# Mutating a nanobody against a Hint domain-containing protein

The target is a Hedgehog/Intein (Hint) domain-containing protein from Sulfitobacter sp. JL08.

Target sequence: MDAGTRIEIAKGWRSAGQLCAGDLVHTLDGGLVPVLTARSRQMPRYACDLWFIPQGALNNCDAVRITSAQSLLISHSMCYALFGTPDVLVQARAMAGFRGITSGAGLAATHLVELAFEQEEVIFAQSGTLLHCPAASGKSDGFFRTLSYGEARALLTLMSGNHYAPDLAA

Starting nanobody, numbered sequentially: QVQLQESGGGLVEAGGSLRLSCLGSGLISSLIPMGWFRQAPGKEREFVASIFLNDGITNYADSVKGRFTISRDNAKNTVYLQMSSLKPEDTAVYYCAGRVLYRGRVWGQGTQVTVSS

Predicted starting complex, target first:
């Protein structure tokens, strides 16, 4: 994620670039959980494509800037019937055109941060956008359902206002 | 609260088989997947297998694919791990775990599996 991304902590918000190992972060499932690793890197201008989530697209009060591989947690009333779980992981690369989400070459904001925990966690970014963070081991615990690109596009099409959407997560 | 109770661990010879069971009790309607993890002495806990309770979709670690089978009996609130072609490297404490929506992970106490050569 972009280092300027504001992450919910115990008493307010902190930029991802200011988080260190041992810092407590609000997680969807685990309450306050310490960051195990925080890795940052500087990317040259035009070195990577960024996905831009405009304000309000995923319950965010400000735009979110993430990489194509960043997974987000999506809840929808149809996820249970379609995928056997109330929430799913969708990679940013699958979200192009959904609610104004776009991708482009990084013109600025080249400082990227990756947060990892003892186990996979979901954190709150720019208020209500739900970002998936891996376990520091790099192993999945198999407790999140990750959609294929095709499955993600189908879900996002359902969510695009062709249907009544009573319960949308970030 | 959700509680998990493992059973079926023990000593077995290499090439043998063992079946682990995990019984869920309490607010089990909030369990989405259940799974098995293991921890060998001096090693980190590692994922073994998981199953989504509503549709039965399974996931396996590469080290156990083709040898272990996870299954469920929702009427009994039980998840099973059938272990076959056991190797000394499978020796570990095996933990049952589940994801409880918005409450985190729930863990059992663990059951010892020892594979002798």
């Amino acid at each position: 994620m972009d280092a300027g991304t504001r992450i919910e902590i115990a008493k307010g918000w902190r930029s991802a670039g200011q988080l260190c190992a041992g810092d407590l972060v609000h997680t969807l499932d685990g309450g306050l959980v310490p960051v195990l690793t925080a890795r940052s890197r500087q990317m040259p201008r035009y070195a990577c494509d960024l996905w831009f989530i405009p304000q309000g697209a995923l319950n965010n009060c400000d735009a979110v800037r993430i990489t194509s591989a960043q997974s987000l947690l999506i809840s929808h009333s149809m996820c249970y019937a379609l995928f056997g779980t109330p929430d799913v992981l969708v990679q940013a690369r699958a979200m192009a055109g959904f609610r104004g989400i776009t991708s482009g070459a990084g013109l600025a904001a080249t400082h990227l941060v990756e947060l990892a925990f003892e186990q996979e966690e979901v954190i709150f970014a720019q208020s209500g956008t739900l970002l998936h963070c891996p376990a520091a081991s790099g192993k999945s615990d198999g407790f999140f359902r990750t959609l294929s690109y095709g499955e993600a596009r189908a879900l996002l099409t359902l969510m695009s206002g062709n249907h009544y959407a009573p319960d949308l997560a970030a | 609260q959700v509680q998990l109770q493992e059973s079926g661990g023990g000593l077995v010879e290499a090439g043998g088989s063992l079946r682990l069971s995990c019984l869920g009790s309490g607010l089990i309607s909030s369990l989405i997947p259940m799974g098995w993890f293991r921890q060998a002495p001096g090693k980190e806990r590692e994922f073994v297998a998981s199953i989504f309770l509503n549709d039965g979709i399974t996931n396996y670690a590469d080290s156990v694919k083709g040898r272990f089978t996870i299954s469920r009996d929702n009427a009994k609130n039980t998840v099973y791990l059938q272990m076959s072609s056991l190797k000394p490297e499978d020796t570990a404490v095996y933990y049952c775990a589940g994801r409880v929506l918005y409450r985190g992970r729930v863990w059992g106490q663990g059951t010892q599996v020892t594979v002798s050569s």

All structures and outcomes here are computational predictions, untested by experiment.

## Design 1: A97P

A97P, in CDR3, is predicted to destabilize the complex severely. The original alanine rests against target F143, while the proline variant cannot be placed reliably. Proline restricts the backbone and removes an amide hydrogen, which may distort the base of the loop. The starting nanobody remains the current lead.

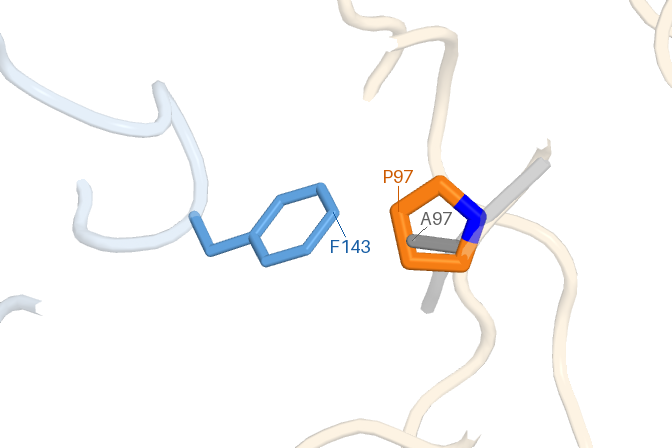
A97P overlaid on the earlier pose beside target F143, with the old side chain gray, the new one orange and the target blue. These views use one predicted model apiece and draw its polar contacts as dashes; the discussion ignores those that don't recur across predictions.

## Design 2: R105S

With R105S in CDR3, predicted affinity falls sharply. Arginine forms a salt bridge with target D141, hydrogen-bonds to the E120 backbone and lies against Q119 and F143. Serine keeps the F143 contact and hydrogen-bonds to Q119, but loses D141 and E120. Binder S50 and F52 also leave F143, and S50 loses its hydrogen bond to target G142. Arginine's reach and charge probably help seat the wider interface.

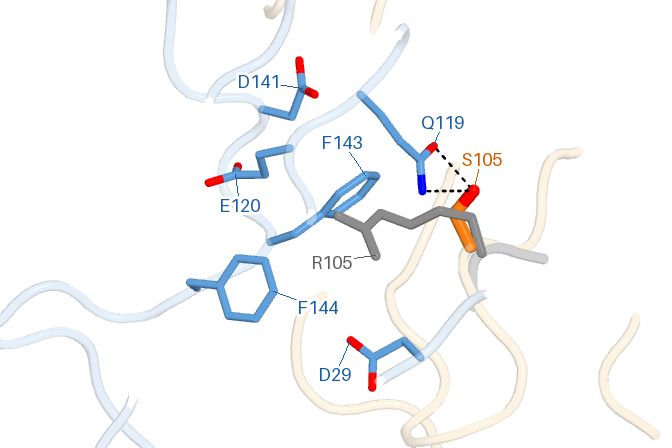
R105S with target Q119, E120, D141 and F143.

## Design 3: F52D

The CDR2 mutation F52D is computed to be highly unfavorable. Phenylalanine covers target F143, F144 and R145, and no dependable binding mode emerges with aspartate. Although an acid could in principle pair with R145, this patch appears to need a broad nonpolar surface.

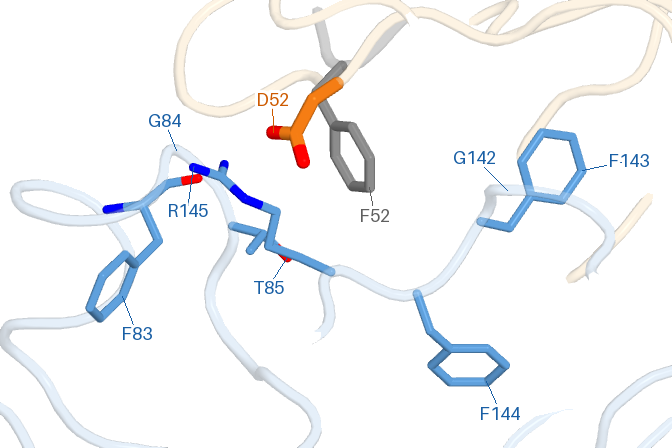
F52D laid onto the earlier pose, near target F143, F144 and R145.

## Design 4: G35D

G35D, in CDR1, underperforms badly in silico. Glycine only grazes target F143, and the variant has no convincing placement. Aspartate would plausibly bury a negative charge beside that ring and near the target's acidic D141.

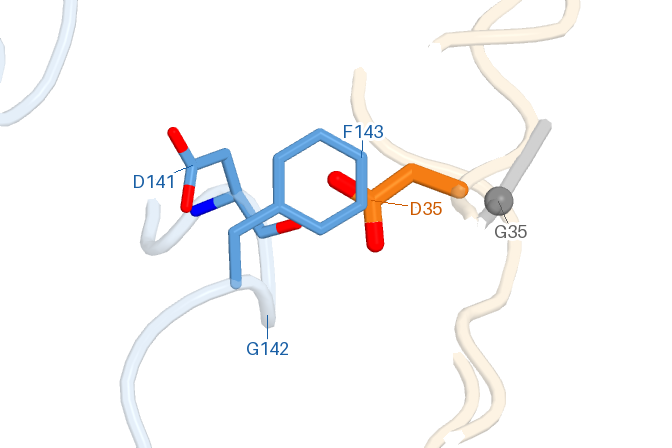
G35D superimposed on the earlier pose, with target D141, G142 and F143.

## Design 5: I32V and R105N

Combining I32V in CDR1 with R105N is far inferior by the score. In the current lead, I32 contacts target T85 and P86, while R105 pairs with target D141. Both side chains shorten, the positive charge disappears, and the binding geometry becomes uncertain. Design 2 makes the missing arginine a likely cause, though valine may contribute.

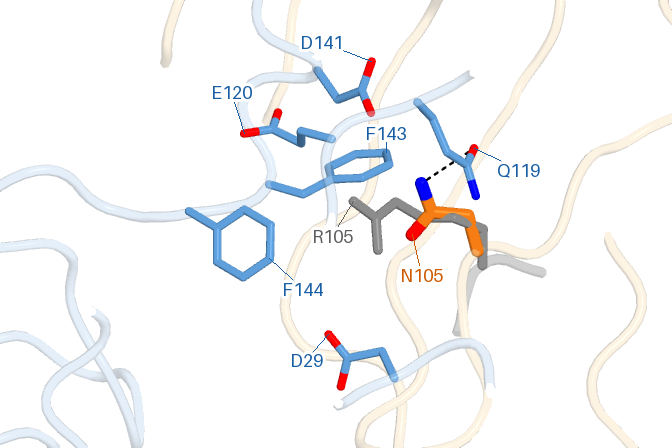
R105N among target Q119, E120, D141 and F143.

## Design 6: M34Y and G35M

Together, the CDR1 mutations M34Y and G35M leave predicted affinity about level. M34 merely brushes target F143 and tyrosine finds no lasting contact, but the new M35 reaches target G142 and F143. Binder L53 gains contacts with target Y80 and G84, and binder I57 with R145. Meanwhile, binder S50 and F52 lose F143, and the S50 hydrogen bond to G142 breaks. Gains and losses seem to cancel, and neither mutation is kept.

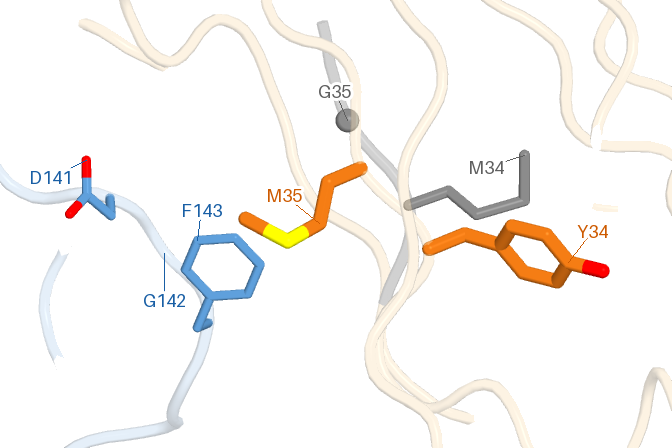
G35M and M34Y with target D141, G142 and F143.

## Design 7: F52G and R99K

F52G with R99K in CDR3 is predicted to destabilize the complex greatly. Binder R99 normally forms salt bridges with target D29 and D87 and, like binder F52, presses against F143 and F144. The variant yields no trustworthy pose. Both mutations alter partners of the same aromatic pair, so their effects cannot be separated.

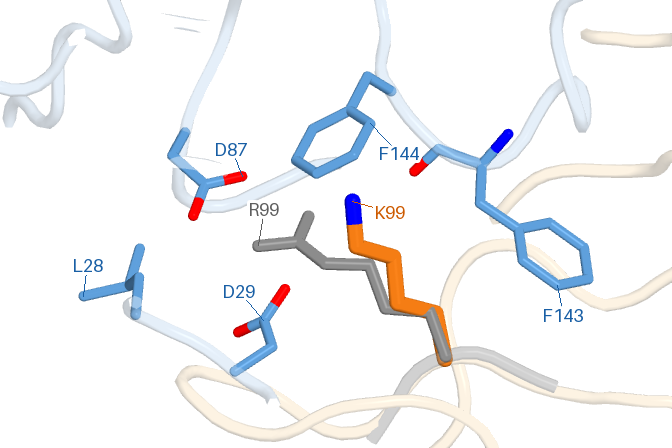
R99K mapped onto the earlier pose, with target D29, D87, F143 and F144.

## Design 8: Y102E

Y102E, in CDR3, is computed to be roughly neutral. Tyrosine leans on target L28, whereas glutamate has no steady partner. Binder F37 and W107 pick up target Q119, and binder R105 gains a backbone hydrogen bond with target D29. The L28 contact looks replaceable, but the current lead stays unchanged.

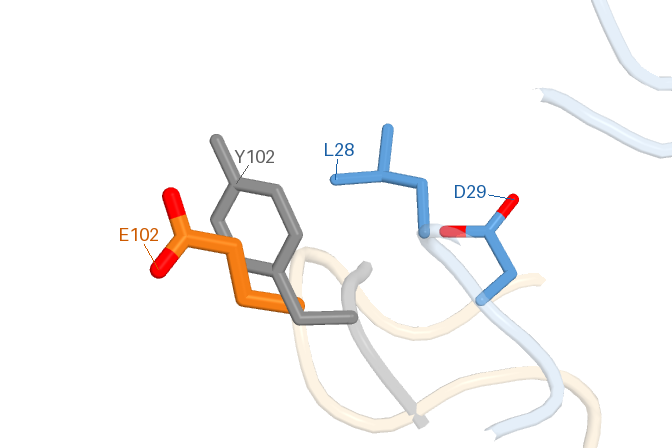
Y102E beside target L28 and D29.

## Design 9: R105G

Predicted affinity falls steeply with R105G. Glycine has no side chain to take over arginine's contacts with target Q119, D141 and F143, and the complex is no longer modelled with confidence. As with serine, the result suggests a need for a long, positive residue.

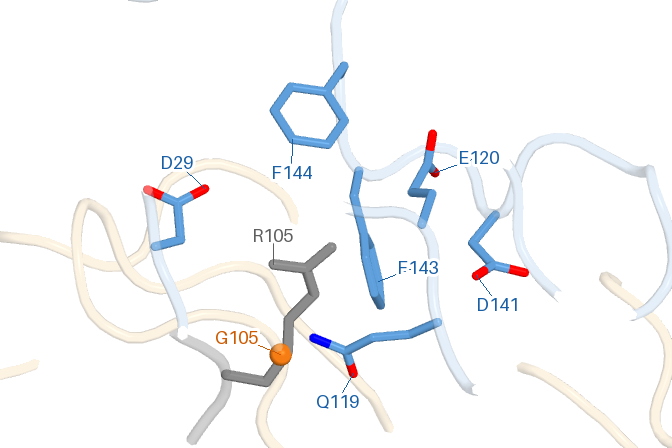
R105G near target Q119, E120, D141 and F143.

## Design 10: D55A and R99K

D55A in CDR2, paired with R99K, underperforms by a wide margin in silico. Alanine gives up the salt bridge to target R145. Lysine retains target D29 and F143 but loses D87 and F144, perhaps because its single amine cannot span two acids as arginine's guanidinium does. Packing also shifts toward target Y80 and R145 and away from P86 and F143. Either mutation could account for the decline.

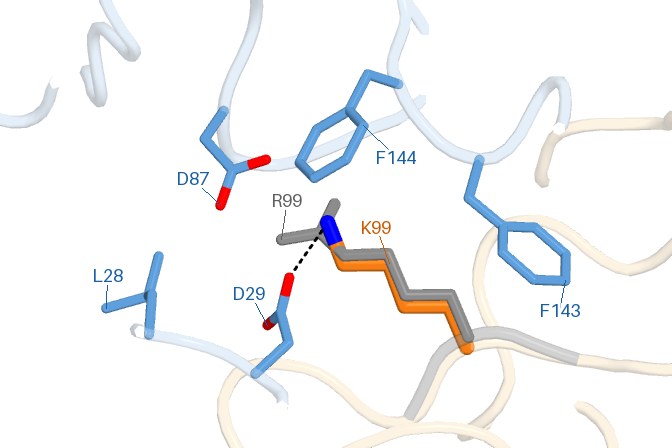
R99K with target D29, D87, F143 and F144.

## Design 11: N54L

N54L, in CDR2, is predicted to stabilize the complex. Asparagine touches target Y80 and G84 and hydrogen-bonds to Y80. Leucine keeps both neighbors without that bond. A nonpolar side chain may suit the tyrosine ring better and cost less to remove from water. This design becomes the current lead.

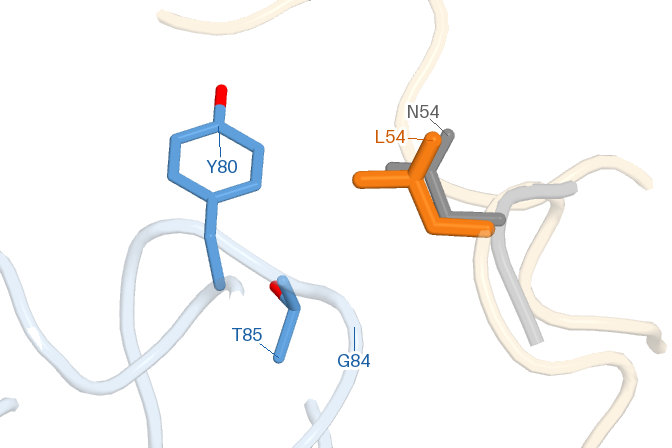
N54L beside target Y80, G84 and T85.

## Design 12: F52L and G104S

Adding F52L and the CDR3 mutation G104S is computed to be strongly unfavorable. In the current lead, F52 touches target T85 as well as F143, F144 and R145, and binder G104 shares a backbone hydrogen bond with target D29. No reliable arrangement emerges for the variant. Leucine may be a poor substitute for the flat ring, serine may strain the loop, or both.

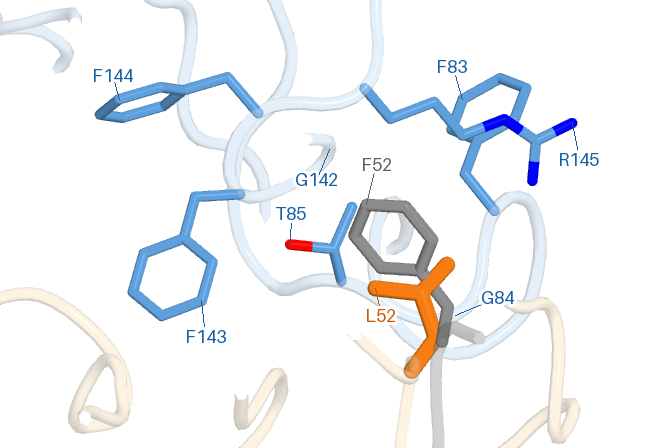
F52L with target T85, F143, F144 and R145.

## Design 13: P33A and I57Y

P33A in CDR1 with I57Y in CDR2 outperforms the current lead in silico. Position 33 still meets target F143 and position 57 still meets target R145, so the contacts alone do not explain the gain. Alanine might relax the backbone, or tyrosine might offer arginine a cation–π interaction. Both mutations join N54L in the current lead.

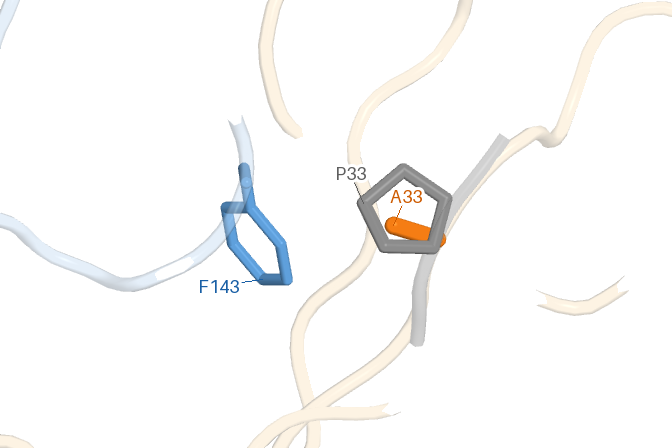
P33A next to target F143.

## Design 14: A33V and F52W

The pair A33V and F52W is inferior by the score. Valine maintains contact with target F143. Tryptophan holds target F143, F144 and R145, while trading T85 for G142. Binder R99 gains a hydrogen bond to the F143 backbone, and binder S50 stops packing against G142. Two larger side chains may crowd this site, and neither is carried forward.

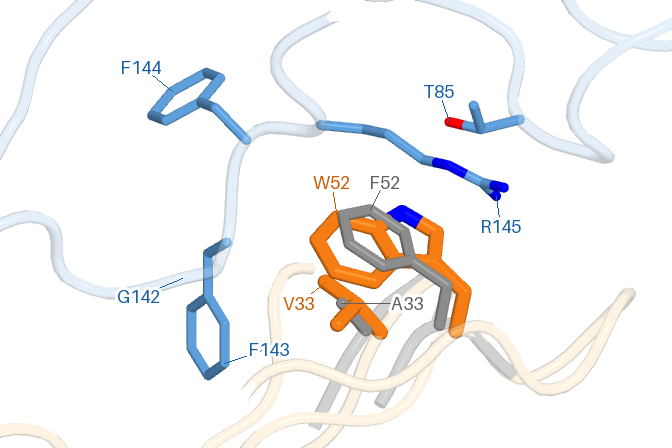
F52W and A33V with target T85, G142, F143, F144 and R145.

## Design 15: I28T

I28T, in CDR1, makes little difference to predicted affinity. Neither side chain engages the target consistently, which probably explains the tolerance. The current lead keeps isoleucine.

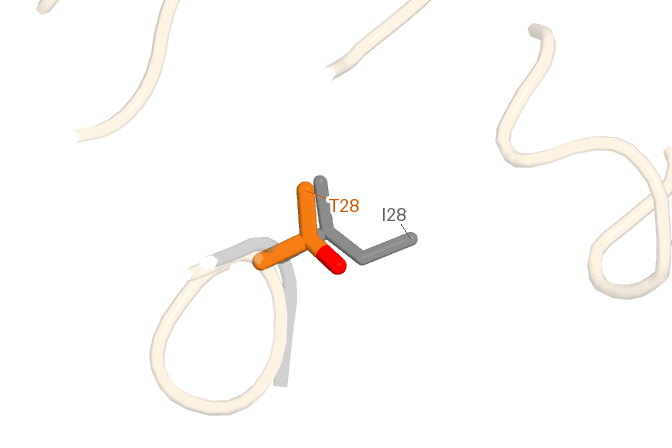
I28T, with no target residue close enough to draw.

## Design 16: G35L and S50D

G35L with S50D in CDR2 performs on a par with the current lead in silico. Leucine reaches target G142 and F143, where glycine hardly made contact. Aspartate stays against G142 but loses serine's hydrogen bond to it and the contact with F143. Binder R105 gains a salt bridge to target E121, and binder W107 meets Q119 and F143. Conversely, binder A33 and F52 lose F143, and Y102 loses target L28. This looks like an even exchange, and the pair is not adopted.

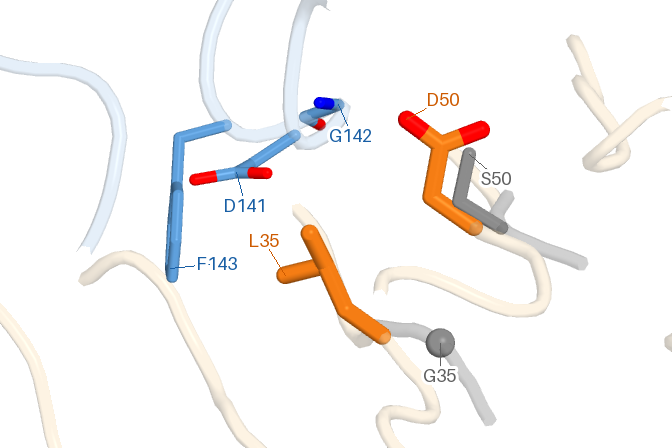
S50D and G35L near target D141, G142 and F143.

## Final design: P33A, N54L and I57Y

Design 13 is the best overall. It is far superior to the starting nanobody by the score, and its interface is predicted with moderate confidence.

Final sequence: QVQLQESGGGLVEAGGSLRLSCLGSGLISSLIAMGWFRQAPGKEREFVASIFLLDGYTNYADSVKGRFTISRDNAKNTVYLQMSSLKPEDTAVYYCAGRVLYRGRVWGQGTQVTVSS

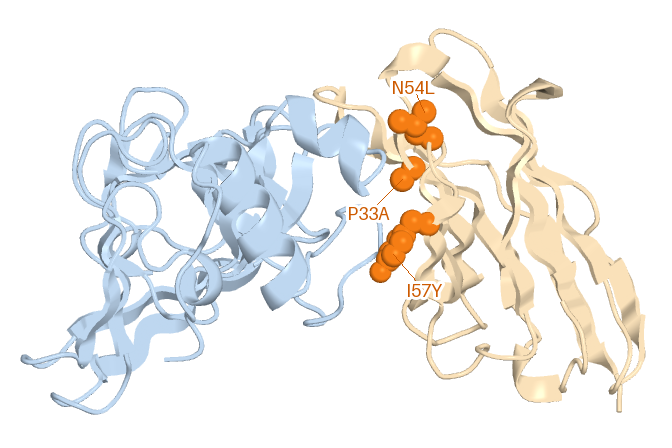
The final complex, with the target pale blue, the binder pale orange and side chains that differ from the start as orange spheres.

## What this target wants from a binder

The predictions favor a binder that surrounds target F143, here using A33, F37, S50, F52, A97, R99 and R105. Phenylalanine is preferred at binder position 52: every design replacing it fares worse, although only aspartate is tested alone.

Around that center, the models favor complementary charges: arginine at 99 for target D29 and D87, arginine at 105 for D141, and aspartate at 55 for R145. The evidence is clearest at 105, since the other two change only in combinations. Leucine is favored over asparagine at 54, against target Y80 and G84. Alanine at 33 and tyrosine at 57 are favored as a pair.

The predictions argue against proline at 97, aspartate at 35 or 52, short neutral residues at 105, and enlarging 33 and 52 together. Methionine or leucine at 35 is tolerated in the pairs tried, but the added packing on target F143 comes with losses elsewhere and no computed gain.